Designing a nanobody against a bacterial YCII-related domain-containing protein

The surface this nanobody covers is a largely nonpolar patch on a bacterial YCII-related domain-containing protein, formed by one face of a helix and the strands beside it.

Target sequence: MKYMLLLGADDETPEVDIAAECVAWSADLGARHLLAMGLYPPAEATTVRVRDGEVLVTDGPFAETKEQMGGVSVIECDSADEARKIAATHPWARYGMIEVRQLLG

Starting nanobody: EVQLVESGGGVVQPGGSLRLSCAASGFTLRPLVMYWYRQAAGIERELIASIDDDGSTKYVDSVKGRFTISRDNSENTMYLQMNSLRAEDTGLYYCAAVLGPGPYGFAPFLYWGQGTLVTVSS

The two are predicted to dock like this:
Amino acid sequence: MKYMLLLGADDETPEVDIAAECVAWSADLGARHLLAMGLYPPAEATTVRVRDGEVLVTDGPFAETKEQMGGVSVIECDSADEARKIAATHPWARYGMIEVRQLLG
Amino acid sequence: EVQLVESGGGVVQPGGSLRLSCAASGFTLRPLVMYWYRQAAGIERELIASIDDDGSTKYVDSVKGRFTISRDNSENTMYLQMNSLRAEDTGLYYCAAVLGPGPYGFAPFLYWGQGTLVTVSS
Repeated sequence: MKYMLLLGADDETPEVDIAAECVAWSADLGARHLLAMGLYPPAEATTVRVRDGEVLVTDGPFAETKEQMGGVSVIECDSADEARKIAATHPWARYGMIEVRQLLG
Repeated sequence: EVQLVESGGGVVQPGGSLRLSCAASGFTLRPLVMYWYRQAAGIERELIASIDDDGSTKYVDSVKGRFTISRDNSENTMYLQMNSLRAEDTGLYYCAAVLGPGPYGFAPFLYWGQGTLVTVSS
């Protein structure tokens, strides 16, 4: 089963240098770590809708929340319980938050 | 598409030398840190060396004095010069690259290559 780990932050989340820990975490997962990507800040996002054949573009993310997504990882594991345990070992879990969502494929 | 491609692996005798390359393509930002990892059969990947974008390097004890990591930021390529190779250096050598965290502490972008095989045998 595949799970997406949505790495988030808010105004109280500290700036940290965890690059080495993230690489080590990924190396320990090996083939089970399918994807890792960061995102530029939400202020640089744009949202697109099409209504009655018209393309509508607005600045910013479509979800305006206190907690903002900044990166993603995709993992392979056997259960939702295992996915949550794996997420708890991610270095980012100590500083921000990680939302765990199962992928349909 | 962002890719890391290792090359330069091969078969070499003990005491020999090899130079590995890791070419980064499709990157819109220069990697902050690049790493070499290796994986012997039946063992997890182990860190060997790292190099920051300012040229600062780190090595594990088992390769210090024998291996030299370097990078060419103009070509987005990292190298590993391996001298005085030993049988225990045999394994699959991976490069990894981290694009920096955003200015707001978001998790860094992590990319792995597919690996290049180094075999040290007589």

Every structure and outcome here is computed, and none comes from a binding experiment. Residues are numbered sequentially along each chain, without an antibody numbering scheme.

At the start, binder residues Y35, Y37, L110 and W112 gather around V23 on the target helix. CDR3, the nanobody's third binding loop, also reaches the target's strands through F106 and F109. Each trial mutates the template, meaning the best design so far, and is compared with it.

1. Problem: Are Y35D, P103A, G105D and F109Y together likely to improve, impair or maintain binding? Solution: They likely impair it. In the template, Y35 rests on target V23 and F109 on target M37 and G38, while P103 and G105 only graze the target. The variant cannot be placed reliably, so its contacts are unknown. A charged aspartate beside valine may be costly, but no single mutation can be blamed.

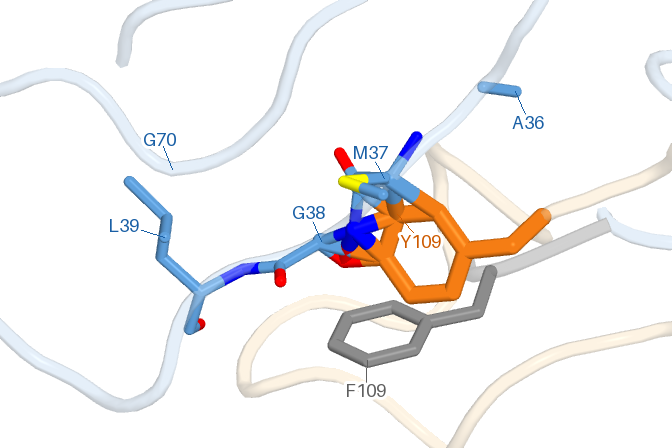
F109Y is shown near target M37 and G38, with the old side chain gray, the new one orange and target residues blue. In every panel, a dashed line is a polar contact in that particular model; the text goes by what most predictions agree on, which may be fewer bonds.

2. Problem: Is the G105Y variant predicted to bind better or worse than the template? Solution: Neither; it comes out about the same and is not kept. Binder G105 brushes target W92. Tyrosine offers much more surface for packing, but the variant's position is too uncertain to tell whether the ring finds a partner.

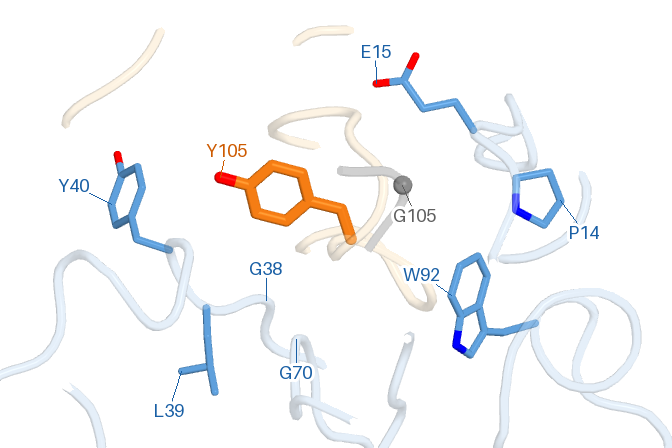
G105Y is overlaid on the template's pose near target L39, Y40 and W92.

3. Problem: Would Y35L, F106H, F109K and Y111W hurt how this binder sticks to the target? Solution: Yes, they are predicted to hurt. Three packing rings change at once: Y35 on target V23, F106 on target A9 and G70, and F109 on target M37 and G38. Binder Y111 hardly reaches target M37. Disturbed packing is a plausible cause, though there is no dependable model of the new complex to check.

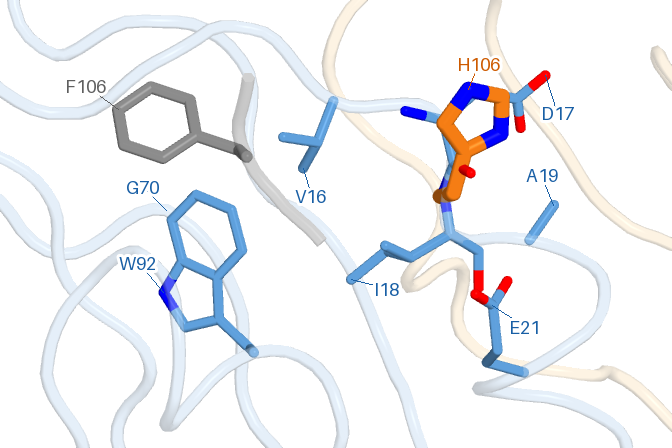
F106H is overlaid on the template's pose near target I18, G70 and W92.

4. Problem: Should we expect F109L to improve, impair or maintain binding? Solution: It likely maintains it, and the template stays. Leucine keeps the contact with target M37 and gives up target G38, while binder P103 gains packing on target L39. An aromatic ring therefore seems dispensable at binder position 109.

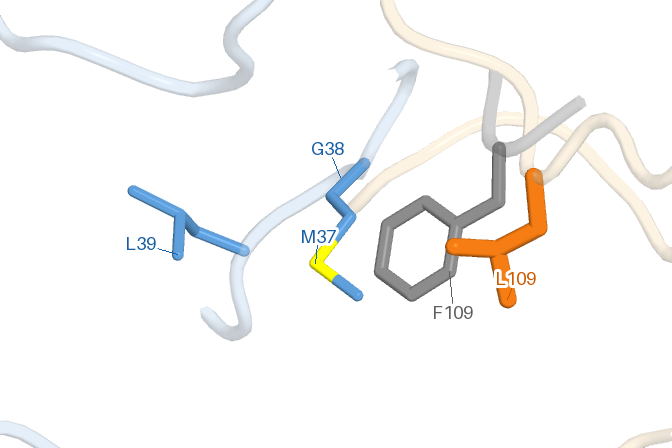
F109L is shown beside target M37, G38 and L39.

5. Problem: Does T28Y make predicted binding better or worse? Solution: Neither, it is about the same, so T28 stays. This residue in CDR1, the first binding loop, only skims target Y40, whether it is threonine or tyrosine. It probably lies too near the edge of the interface for the added bulk to matter.

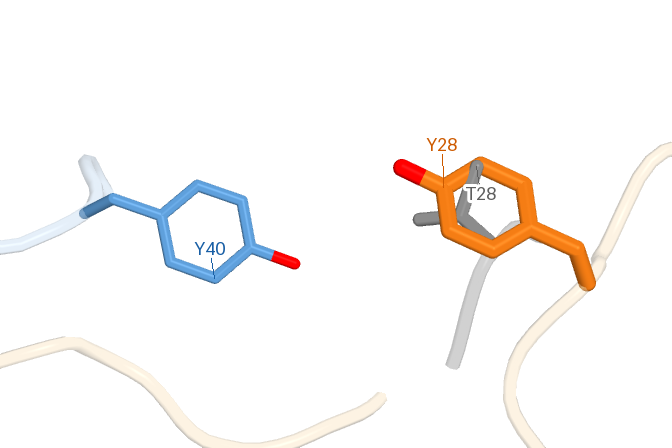
T28Y is shown with target Y40.

6. Problem: Would Y35V hurt the binder's hold on the target? Solution: Yes, it is expected to hurt. The CDR1 tyrosine lies against target V23, and with valine the binder has no clear placement. Valine is nonpolar but short, and may be unable to cover the helix as the ring does.

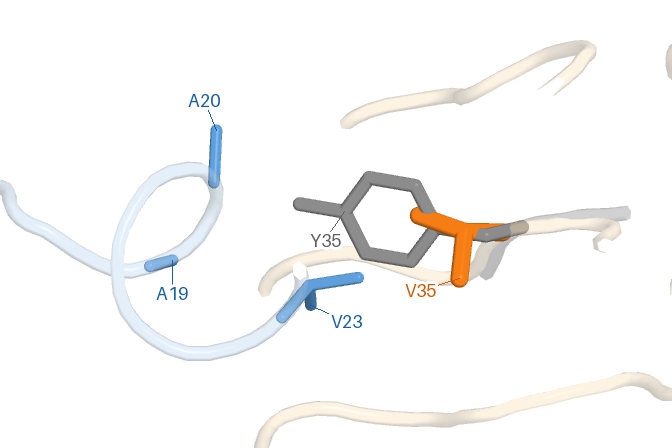
Y35V is shown near target A19, A20 and V23.

7. Problem: Is F109Q likely to improve, impair or maintain binding? Solution: It likely improves it, and this variant becomes the template. Glutamine still lies against target M37, though the packing on target G38 goes. Elsewhere, binder R45 gains contact with target A27, and binder L110 forms a backbone-to-backbone hydrogen bond with target A36. A slimmer, polar side chain may let CDR3 settle closer to this strand.

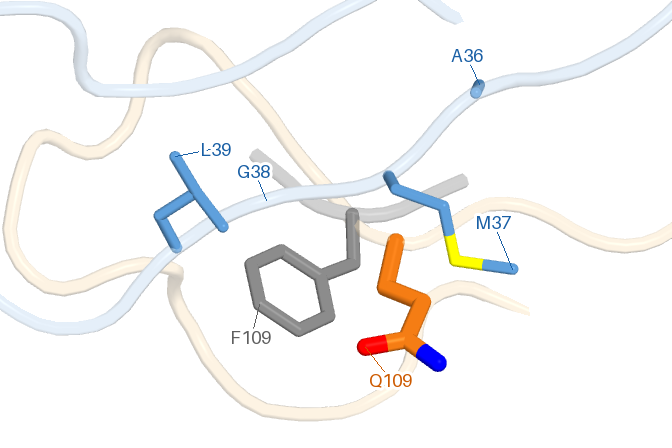
F109Q is shown beside target A36, M37 and G38.

8. Problem: Is the F106L variant expected to bind better or worse than the template? Solution: Worse; predicted binding drops. In this template, F106 sits among target L7, A9, I18, G70 and W92. The leucine variant yields no trustworthy pose. Since leucine is also hydrophobic, the pocket seems to need the size and flat shape of phenylalanine.

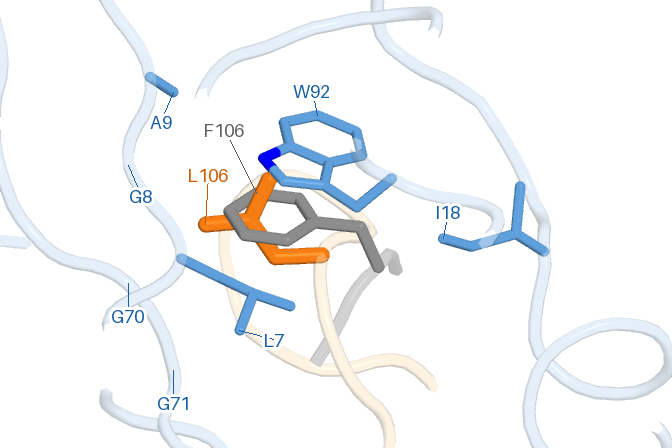
F106L is shown among target L7, A9, I18, G70 and W92.

9. Problem: Would Q109N hurt how the binder sticks? Solution: No, it is predicted to help, and N109 is carried forward. Asparagine keeps the packing on target M37 and adds a hydrogen bond to the backbone of target G38. Being one carbon shorter than glutamine apparently puts its amide at a suitable distance from the strand.

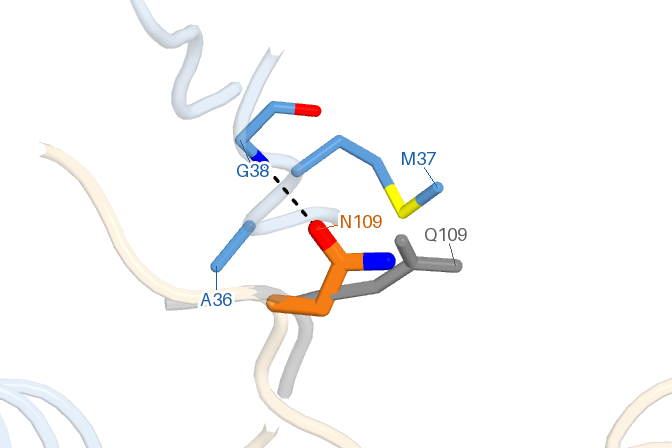
Q109N is shown beside target A36, M37 and G38.

10. Problem: Should we expect Y35M to improve, impair or maintain binding? Solution: It likely impairs it severely. Binder Y35 covers target V23, and where methionine would sit is unresolved. With both a short and a long nonpolar replacement faring poorly, hydrophobicity alone seems insufficient here, and tyrosine's broad, rigid ring may be what counts.

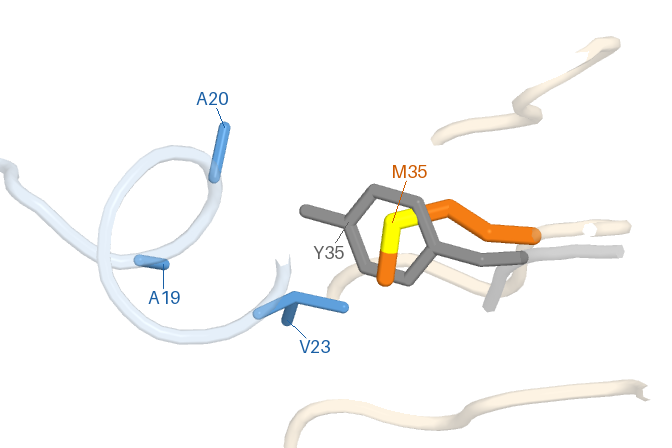
Y35M is shown near target A19, A20 and V23.

11. Problem: Is the P101L variant predicted to bind better or worse? Solution: Worse; computed binding falls. In CDR3, P101 lightly touches target D17, whereas leucine packs against target A19. That added contact does not explain the loss. Proline restricts the backbone, so it may help hold the loop in shape.

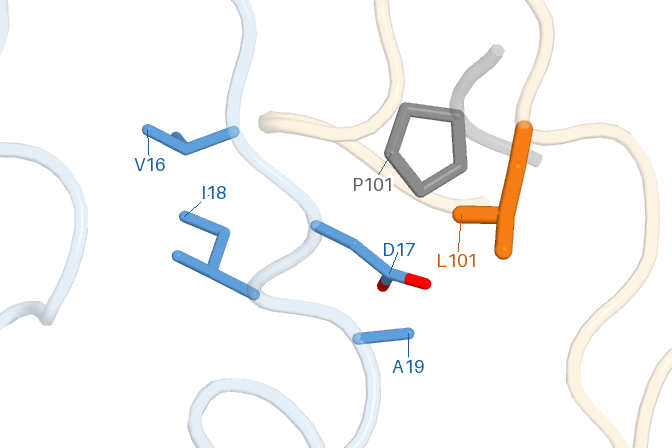
P101L is shown near target D17, I18 and A19.

12. Problem: Would P103K hurt the binder's grip? Solution: No, it likely has no real effect, and the template is unchanged. Neither proline nor lysine makes a lasting target contact from this CDR3 position, which may be why such different side chains are tolerated.

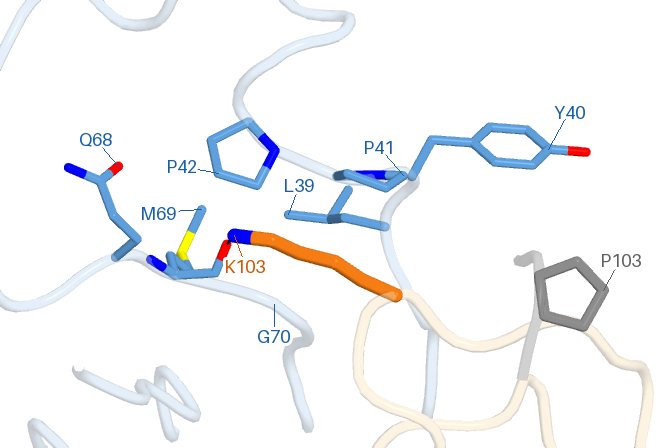
P103K is shown near target Y40, P41 and P42, with the old binder overlaid on the new pose.

13. Problem: Are L99R, G100P, F106Y and N109D likely to improve, impair or maintain binding? Solution: Together they likely impair it. Binder residue 99 stays clear of the target, and the new P100 just reaches target A19. Binder Y106 keeps target G70 and W92 but loses L7, G8 and A9. Binder D109 keeps the hydrogen bond to target G38 but loses M37. The thinner packing may explain the result, although the four effects cannot be separated.

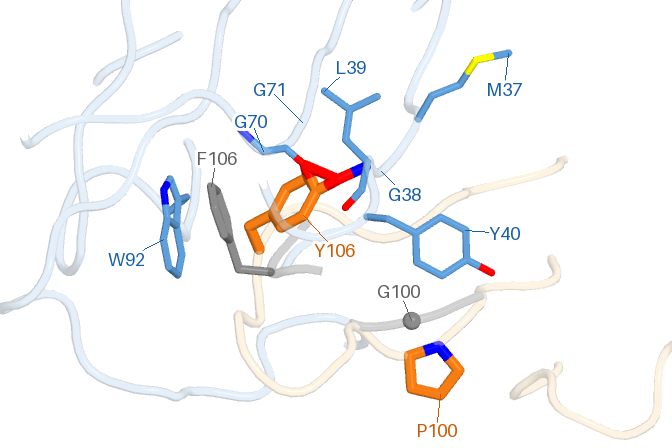
F106Y and G100P are shown with target M37, G38, G70 and W92.

14. Problem: Is a variant with A96Y, Y104W, A107F and N109D expected to bind better or worse? Solution: Far worse; predicted binding drops sharply. In the template, A96 grazes target V23, A107 grazes target L7, G38, G70 and G71, Y104 has no consistent contact, and N109 engages target M37 and G38. Large rings may not fit where the alanines sit, but with four mutations and no reliable pose, crowding remains a guess.

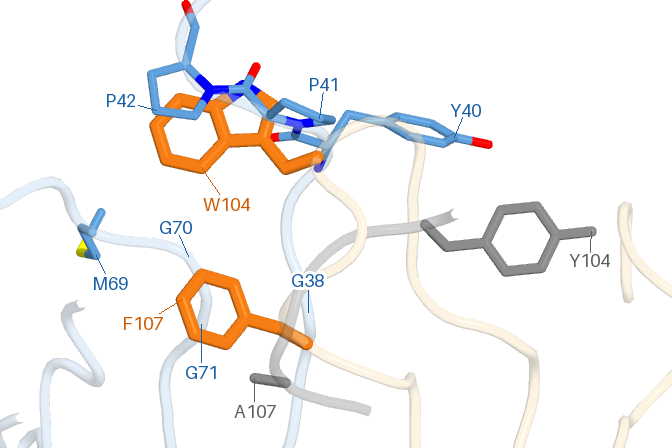
Y104W and A107F are overlaid on the template's pose near target G38, Y40, G70 and G71.

15. Problem: Would L110M hurt how the binder sticks? Solution: Yes, it is predicted to hurt. Leucine packs against target V23 and shares a backbone hydrogen bond with target A36. Methionine keeps both and adds packing on target C22, S26 and A36, while binder A107 gains target G71. The contacts do not account for the decline, though ordering a more flexible side chain may carry a cost.

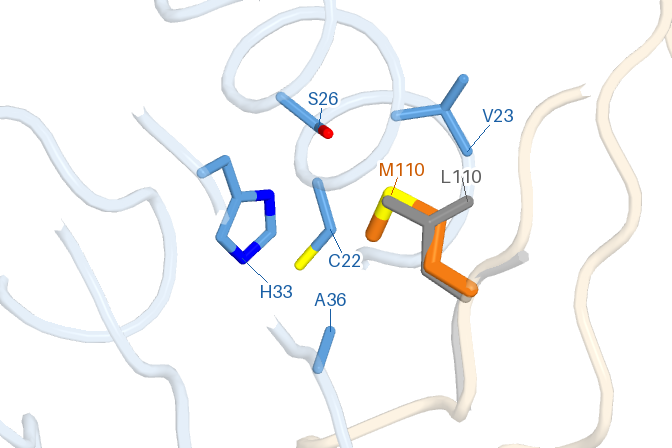
L110M is shown among target C22, V23, S26 and A36.

16. Problem: Are L32Y, L99R, P103K and G105Y likely to improve, impair or maintain binding? Solution: They likely improve it, and all four enter the template. Binder residues 32 and 99 make no stable target contact before or after, while residue 103 now lies against target Y40. Where G105 only brushes target L39, Y105 forms a backbone-to-backbone hydrogen bond with it and packs against target P41, P42 and G70. Binder V98 also gains packing on target A19 and V23, and binder P101 on target D17. Aromatic rings pair well with prolines, so Y105 is a plausible contributor. Yet G105Y and P103K are each neutral alone on earlier templates, so the credit belongs to the set.

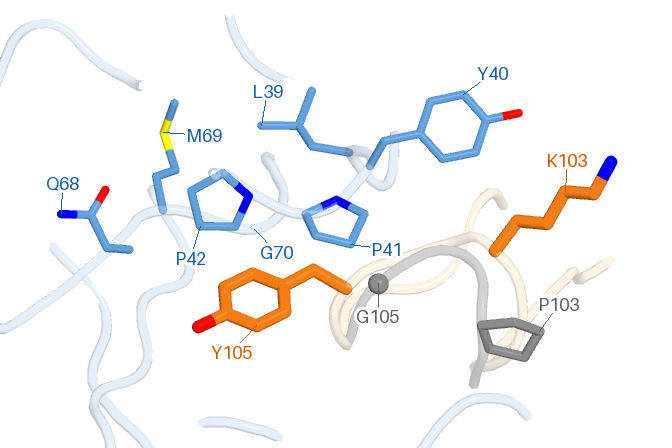
G105Y and P103K are shown beside target L39, Y40, P41, P42 and G70.

17. Problem: Does V98Y make predicted binding better or worse? Solution: Far worse; modelled binding falls steeply. Tyrosine touches target A19 and V23 just as valine does, but binder P101 loses target D17, and binder Y105 loses target P42 and G70. The extra bulk against the helix may push other parts of CDR3 out of place.

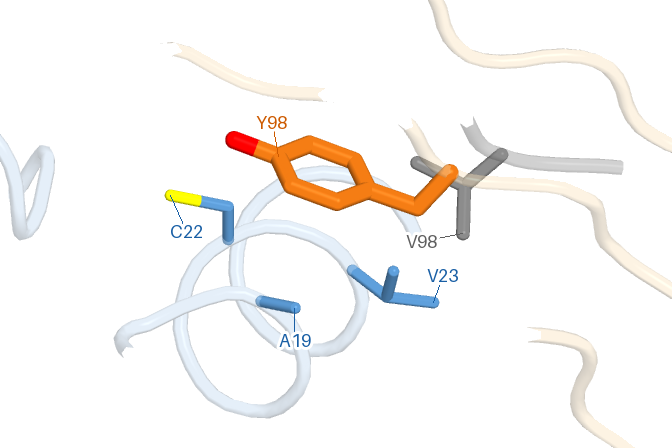
V98Y is shown near target A19, C22 and V23.

18. Problem: Would F106Y hurt the binder's hold? Solution: Yes, it is expected to hurt. Phenylalanine contacts target L7, G8, A9, M69, G70 and W92, of which tyrosine keeps only G70. Binder A107 gains target L7 and G71, but binder Y105 loses target P41 and G70, and binder P108 loses target I18. The added hydroxyl probably suits this nonpolar pocket poorly and displaces the ring.

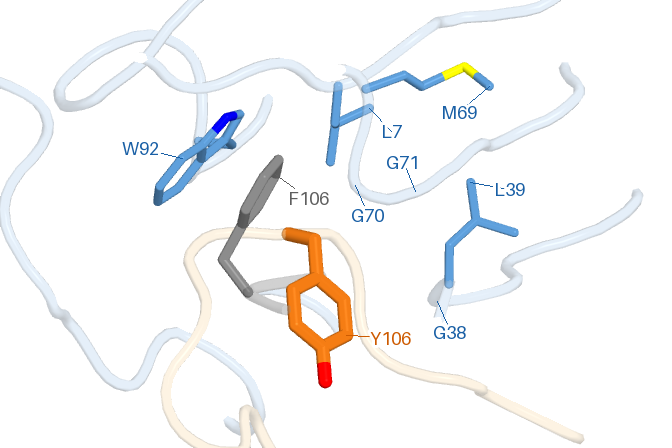
F106Y is shown with target L7, M69, G70 and W92.

19. Problem: Is N109R likely to improve, impair or maintain binding? Solution: It likely impairs it greatly. Asparagine lies against target M37 and bonds to the backbone of target G38, whereas arginine finds no lasting partner. Binder L110 also loses its backbone hydrogen bond with target A36, and binder Y104 and Y111 come off target Y40 and M37, respectively. The long, charged side chain seems to unseat the loop from the strand.

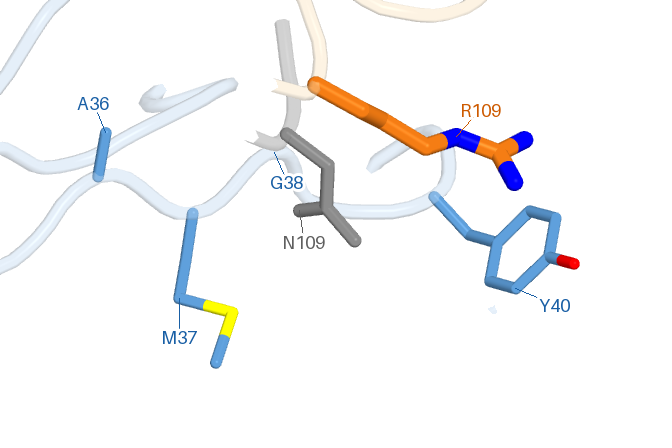
N109R is shown near target A36, M37, G38 and Y40.

The best design overall comes from trial 16. It carries L32Y, L99R, P103K, G105Y and F109N, and is predicted to bind far better than the start, with a confidently modelled interface.

Final nanobody: EVQLVESGGGVVQPGGSLRLSCAASGFTLRPYVMYWYRQAAGIERELIASIDDDGSTKYVDSVKGRFTISRDNSENTMYLQMNSLRAEDTGLYYCAAVRGPGKYYFAPNLYWGQGTLVTVSS

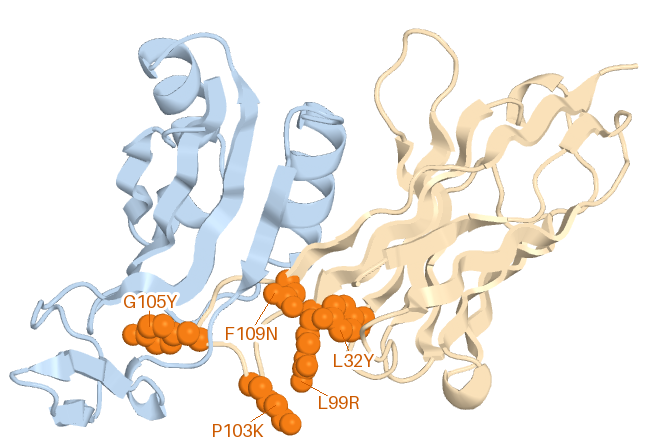
The whole final complex is shown with the target pale blue, the binder pale orange and side chains that differ from the start as orange spheres.

On the target helix around A19, V23 and A27, the predictions favor close nonpolar packing. They prefer tyrosine to valine or methionine at binder position 35, compact valine to tyrosine at 98, and leucine to methionine at 110. Binder Y37 and W112 also cover this helix, though neither is tested. In the pocket lined by target L7, A9, G70 and W92, they favor the plain aromatic ring of binder F106.

Along target A36 to L39, the predictions favor hydrogen bonds to the backbone, with a short, neutral amide at binder position 109. Binder K103 and Y105 extend the interface over target Y40 to P42, but are favored only as part of a set with Y32 and R99.

The changes to avoid, by these predictions, are removing the ring at binder position 35, shrinking F106 or giving it a hydroxyl, putting a bulky ring at 98, exchanging P101 for leucine, and placing a long, charged side chain at 109.